The target was a helix-turn-helix domain-containing protein from Vibrio, and the sequence used may represent just one domain of it.

Target sequence: MMQDKPMTSRALSKAYLYHCANRGVKLTHKDISKELGVSERTFCEWLRGTNQPMAMKAVLLLLSELDINQVQNVLNETKSINENIEKQRT

The starting binder was a helical miniprotein of 92 residues.

Starting sequence: SFEEVFLSFLLDALEQIGIETFQRIIRRQLREFDENPPEDKSEAEIRAIFGDSLSEAQIKRLISLAKKHDPSTAFFLDLARAFKEEIEEENQ

Backbone model:
């Protein structure tokens, strides 16, 4: 349990999957990176948990395009997972 | 953590103003960030946004993060202010 992913990486991953489902295609990391206006390397680093200044901006951009249930699921599930991780650290 | 506090704030805002207004404010703030980098926030501004919803320890944490002059922190604070203003406007 030494590798904890930031909440932003988990939120980004989930929002990306909903975005692909809404589009009906599996966007490659290169494809989604173009949509987000960043390099493929930057997007992959965000998913790996590298702390990048604008990862949450990408999450918010995707949330602005998702359906209400998808937005709620991203926010709720990410928050719940983080609360469990913090409890384990005490 | 700040991300946990911010995500909880987003959920509360979504419930109060609905998905259409929620997404509209996000899109507007993202556009403004792309055009004009957000300015750092003072302690007084942070307290004005969160003083009635966060503990003193959480507020001091936000002030510490703001002193790093990180553009993403400033952006999140601007976004939070926009949501709070919308919520207060709808409660009039």
């Amino acid at each position: 349990m030494m590798q904890d992913k930031p909440m932003t990486s988990r939120a980004l991953s989930k929002a990306y999957l909903y975005h692909c489902a809404n589009r009906g295609v599996k966007l490659t990391h290169k494809d989604i990176s173009k949509e987000l206006g960043v390099s493929e390397r930057t997007f992959c680093e965000w998913l790996r948990g590298t702390n990048q200044p604008m990862a949450m901006k990408a999450v918010l951009l995707l949330l602005s395009e998702l359906d209400i249930n998808q937005v709620q699921n991203v926010l709720n599930e990410t928050k719940s997972i983080n609360e469990n991780i913090e409890k384990q650290r005490t | 953590s700040f991300e946990e506090v911010f995500l909880s704030f987003l959920l509360d805002a979504l419930e109060q103003i609905g998905i259409e207004t929620f997404q509209r404010i996000i899109r507007r703030q993202l556009r403004e960030f792309d055009e004009n980098p957000p300015e750092d926030k003072s302690e007084a501004e942070i307290r004005a946004i969160f003083g009635d919803s966060l503990s003193e320890a959480q507020i001091k944490r936000l002030i510490s993060l703001a002193k790093k002059h990180d553009p993403s922190t400033a952006f999140f604070l601007d976004l939070a202010r926009a949501f709070k203003e919308e919520i207060e406007e709808e409660n009039q």

The site was mostly helical, taking in the target's M7 and a long stretch from around P53 to E83. It mixed nonpolar residues such as M56, L60, V71 and L75 with charged ones such as K57 and K79. The binder faced it with helices 1, 2 and 5. All structures here were computed, and every verdict on binding is a prediction from the modeled interface, not a measurement. Swaps always refer to binder residues.

## Mutant 1: E4D/L7I

The starting design served as the current lead, and E4D/L7I scored level with it. In helix 1, the shorter D4 kept a hydrogen bond to target N82. It gave up contact with target M7, but also no longer sat near the like charges of target E83 and E86. I7 still touched M7 while trading target T78 for L75. Gains and losses may have canceled, and neither swap was kept.

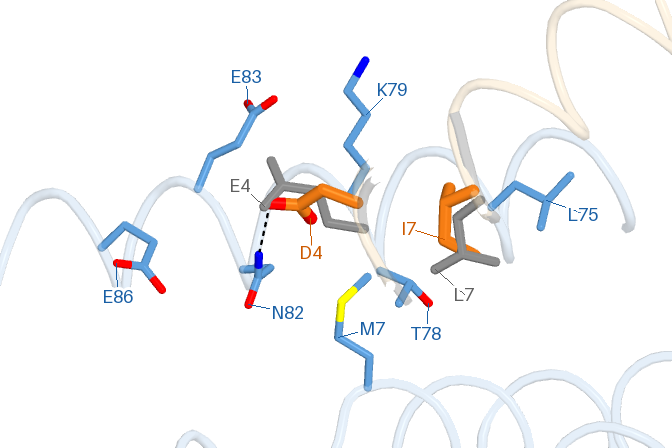
E4D/L7I near target M7, L75, T78, N82, E83 and E86, with old side chains in gray, new ones in orange and target residues in blue. In every panel, a dashed line is a polar contact in that particular model; the text counts only contacts that most of the models share.

## Mutant 2: S8V

S8V left predicted binding essentially unchanged. The serine, in helix 1, had hydrogen-bonded to target K79, whereas valine rested against the same residue. Lysine offers a hydrocarbon stem as well as a charged tip, which may explain why either partner served. Serine stayed.

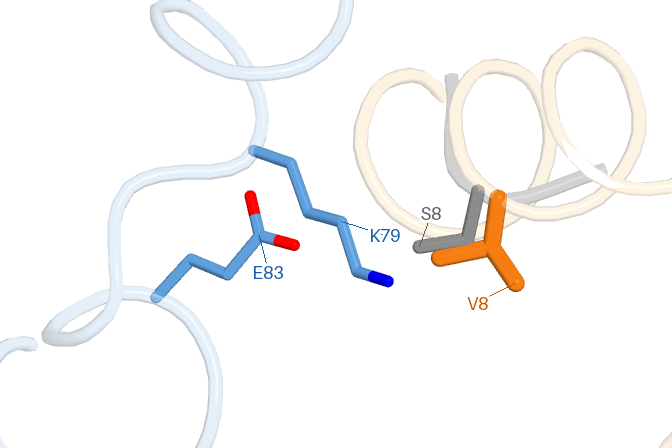
S8V beside target K79 and E83.

## Mutant 3: Q23D

Q23D was predicted to impair binding severely. From helix 2, the glutamine had lain against target S64 and hydrogen-bonded to the backbone of target L63, S64 and L66. The mutant could not be placed on the target with confidence. Aspartate is shorter, negatively charged and lacks glutamine's amide donor, so it probably could not sustain those bonds. The swap was rejected.

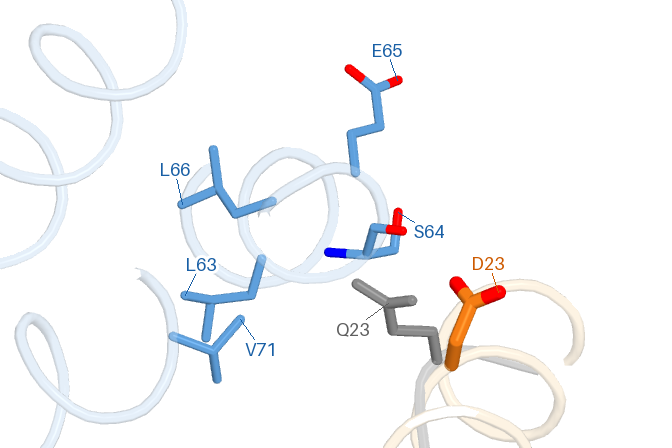
Q23D laid onto the earlier design's pose, near target L63, S64, E65, L66 and V71.

## Mutant 4: F76L

F76L outperformed the current lead in silico. The phenylalanine, in helix 5, had touched target M56 and L60. Leucine kept only M56, while the neighboring binder residue F75 gained contact with target K57. A smaller nonpolar side chain may have let the helix settle more comfortably. This mutant became the current lead.

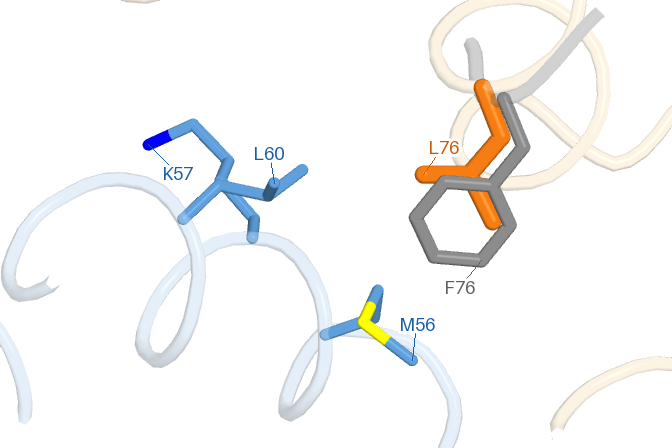
F76L with target M56, K57 and L60.

## Mutant 5: L10S

L10S scored far below the current lead. The leucine, in helix 1, had nestled against target L75, and with serine there was no reliable model of the complex. A small hydroxyl side chain would leave that greasy surface poorly covered, a plausible reason for the drop. Leucine was retained.

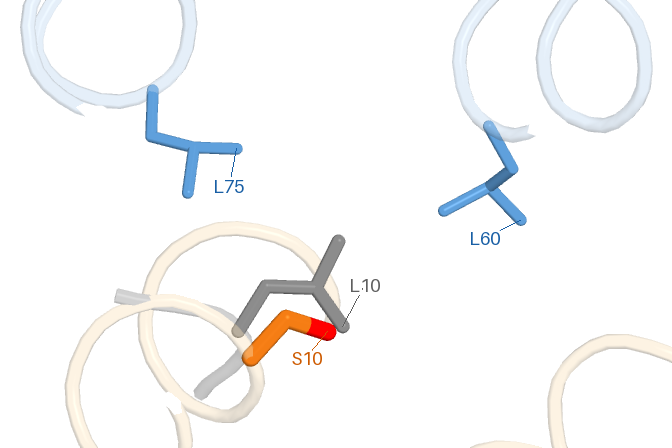
L10S superimposed on the earlier design's pose, with target L60 and L75.

## Mutant 6: F75L

F75L made no appreciable difference in silico. In helix 5, the ring had spanned target K57 and L60, whereas leucine reached only K57. Meanwhile binder L30 picked up target L60, perhaps compensating, and binder E4 came against target N82. An aromatic ring seemed dispensable in this setting, but the current lead kept it.

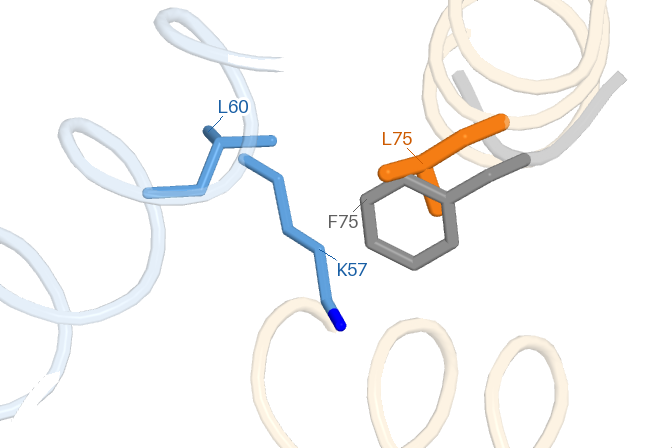
F75L next to target K57 and L60.

## Mutant 7: L7F/L30I

The pair L7F/L30I was predicted to improve binding. In helix 1 of the current lead, L7 touched target M7 and M56. Phenylalanine kept both and extended to target A11, L75 and T78. In helix 2, I30 met target K57 and L61 just as leucine had. Binder E3 also gained contact with target M7 and a hydrogen bond to target T8.

Fuller occupation of a largely nonpolar pocket by the ring is an attractive explanation, but the swaps were not tested separately. Both were carried forward.

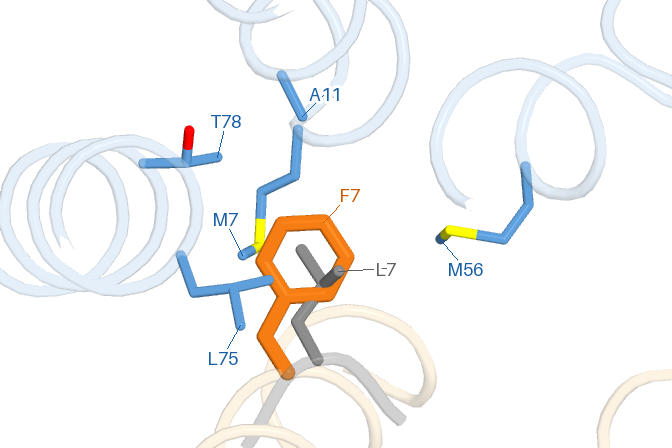
L7F among target M7, A11, M56, L75 and T78.

## Mutant 8: L11S/I19L

L11S/I19L scored about even with the current lead. In helix 1, L11 had leaned on target L75 and N76, while serine only grazed target L75 and K79. In helix 2, L19 preserved the isoleucine's contacts with target I68 and V71 and added D67. Binder F7 also reached target T8.

Position 11 appeared more forgiving than its neighbor at 10, although the added contacts could have masked a loss. Neither swap was adopted.

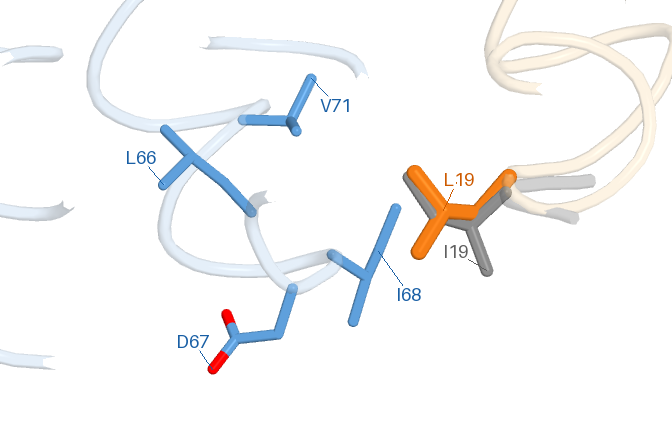
I19L near target L66, D67, I68 and V71.

## Mutant 9: T21A

T21A had no clear effect on predicted binding. Neither threonine nor alanine at this helix 2 position made lasting contact with the target, so the interface presumably had little to gain or lose. The current lead stood.

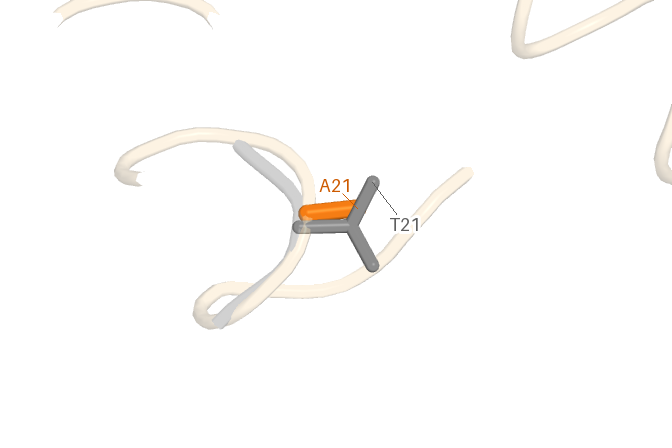
T21A, with no target residue close enough to be drawn.

## Mutant 10: F75R

F75R underperformed badly in silico. The ring had rested on target K57 and L60, and the arginine mutant found no dependable binding arrangement. Arginine would bring a positive charge close to a lysine and a polar group close to a leucine. Since F75L had been tolerated, that charge was a likelier culprit than loss of the ring. The swap was dropped.

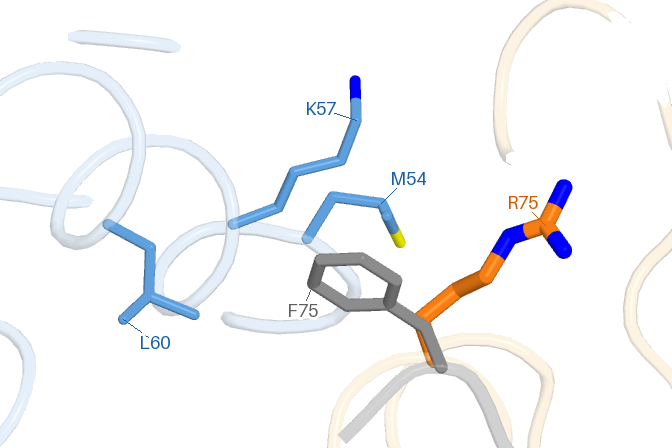
F75R laid onto the earlier design's pose, with target M54, K57 and L60.

## Mutant 11: E3W/S72L

Together, E3W/S72L were predicted to impair binding sharply. E3, in helix 1, had touched target M7 and hydrogen-bonded to its backbone and to target T8. S72, in helix 5, had sat against target P53 and bonded to its backbone. The mutant yielded no trustworthy complex. Both swaps put bulkier, more hydrophobic groups in place of polar ones, so crowding or lost hydrogen bonds at either position could have been responsible. Neither was kept.

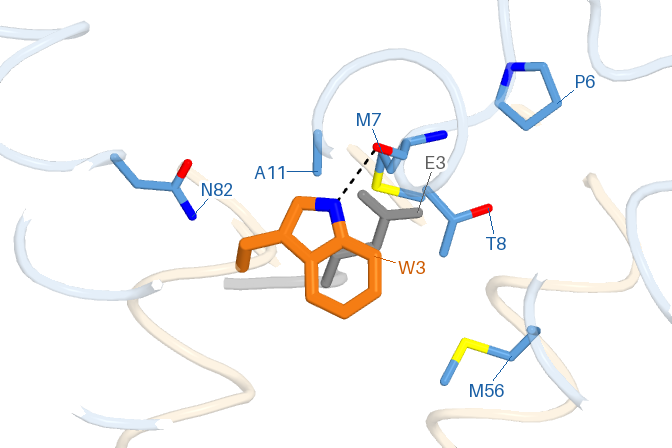
E3W near target P6, M7, T8, A11, M56 and N82.

## Mutant 12: F7L/L14F

F7L/L14F scored below the current lead. Back at leucine, position 7 held target M7 and M56 but let go of A11, L75 and T78. Farther along helix 1, F14 added target I68 and L75 to the leucine's contacts with V71 and Q72.

Binder E3 shifted to target Q52, losing its packing against M7 and its bond to T8. Binder I30 lost target K57, while binder F22 gained target V71. The result fitted a preference for a ring at position 7, though L14F could have contributed. Both swaps were discarded.

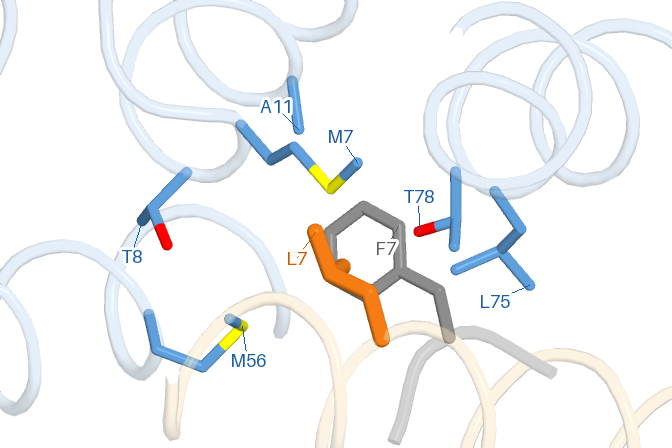
F7L with target M7, T8, A11, M56, L75 and T78.

## Mutant 13: E3D

With E3D, predicted binding held steady. Aspartate lost the glutamate's hydrogen bond to the backbone of target M7, but still touched that residue, kept the bond to target T8 and added contact with target M56. A shorter acid apparently did much the same job. Glutamate remained in place.

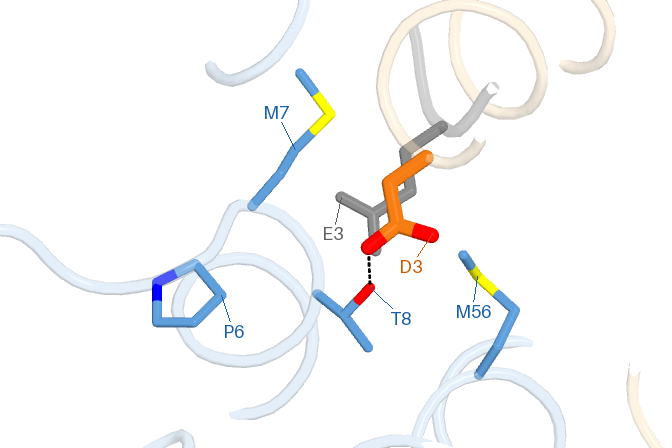
E3D beside target P6, M7, T8 and M56.

## Mutant 14: E3L

E3L fell far below the current lead in score. Leucine lay against target M7 and T8, but its side chain could form neither of the glutamate's hydrogen bonds. Farther away, binder I26 lost target S64, binder F33 lost target M54, and binder S72 lost its bond to target P53, although binder F22 gained target V71.

Set beside E3D, this suggested that a polar group at position 3 helped hold the whole binder in register. The swap was rejected.

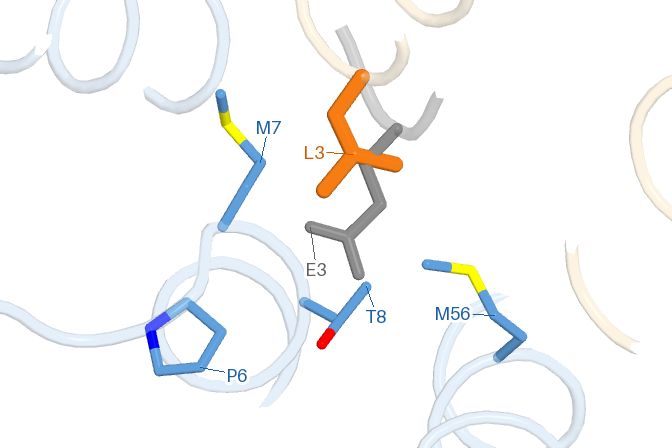
E3L beside target P6, M7, T8 and M56.

## Mutant 15: S72G

S72G scored above the current lead. Removing the side chain from this helix 5 position cost the hydrogen bond to the backbone of target P53, and glycine only brushed target P53 and M54. Binder L76, however, now reached P53. The freed space may have allowed a closer nonpolar fit that was worth more than the bond. This mutant became the current lead.

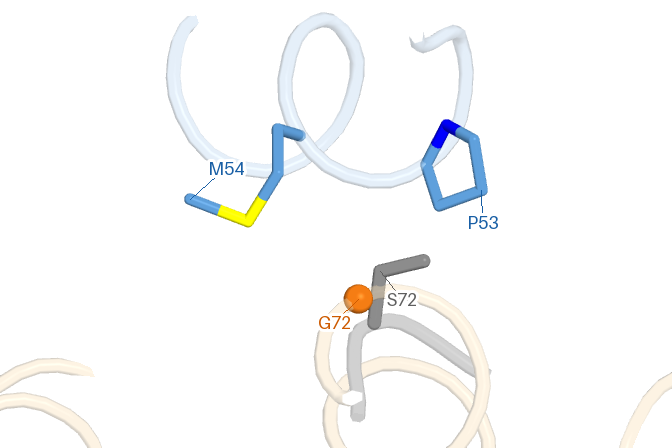
S72G next to target P53 and M54.

## Mutant 16: F75L/I87V

F75L/I87V underperformed the current lead in silico. Both positions lay in helix 5. Leucine touched target K57 as the ring had, and neither residue at 87 had a persistent target contact. Elsewhere, binder E3 lost its bond to target T8, binder F6 lost target M56 and binder L10 lost target L60. Binder L14 gained target I68, and binder I30 gained L60.

Contacts at the swapped positions did not explain the decline. F75L had been neutral in an earlier background, so I87V, the changed surroundings or both could have mattered. Neither swap was kept.

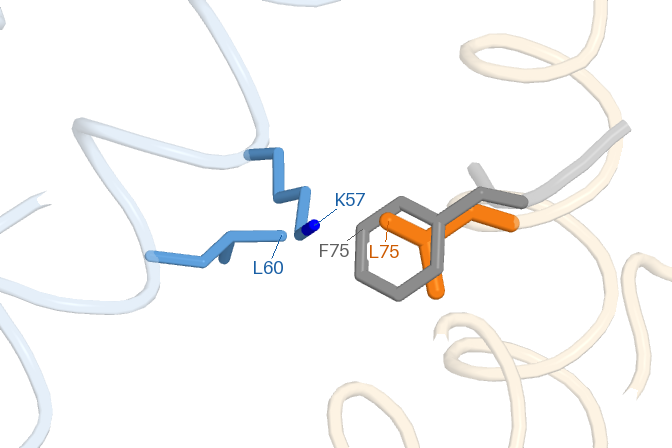
F75L with target K57 and L60.

## What the predictions favored

The best design overall was mutant 15, carrying L7F/L30I/S72G/F76L. It scored far above the starting design, and its interface was modeled with confidence.

Final sequence: SFEEVFFSFLLDALEQIGIETFQRIIRRQIREFDENPPEDKSEAEIRAIFGDSLSEAQIKRLISLAKKHDPGTAFLLDLARAFKEEIEEENQ

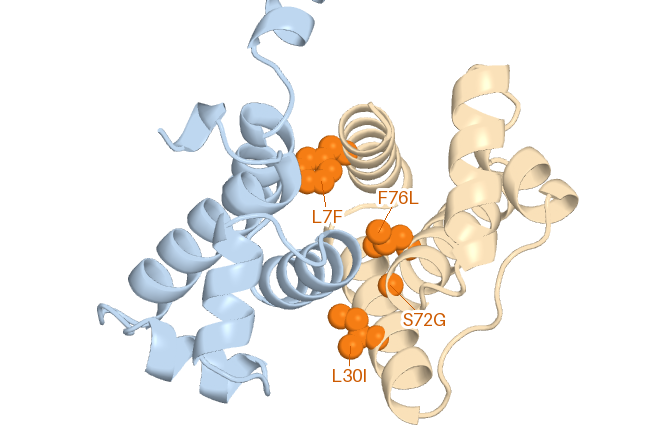
The whole final complex, with the target in pale blue, the binder in pale orange and side chains that differ from the start as orange spheres.

The predictions favored a nonpolar core. Binder L10 covered target L60 and L75, and binder F7 filled the pocket lined by target M7, A11, M56, L75 and T78, though its benefit was never isolated. Near target P53 and M56, less bulk was preferred, with glycine at binder position 72 and leucine at 76. Binder position 75 suited a hydrophobic side chain against target K57, with phenylalanine the safer choice.

The favored polar anchors were an acid at binder position 3, bonding to target T8, and glutamine at 23, bonding to the target backbone around S64. The salt bridge from binder D34 to target K57 and the bond from binder R27 to the S64 backbone persisted but were never tested. Binder positions 4, 8, 11, 19 and 21 appeared tolerant of the swaps tried.

The predictions argued most strongly against leucine at binder position 3, serine at 10, aspartate at 23, arginine at 75, and added bulk at 3 and 72 together.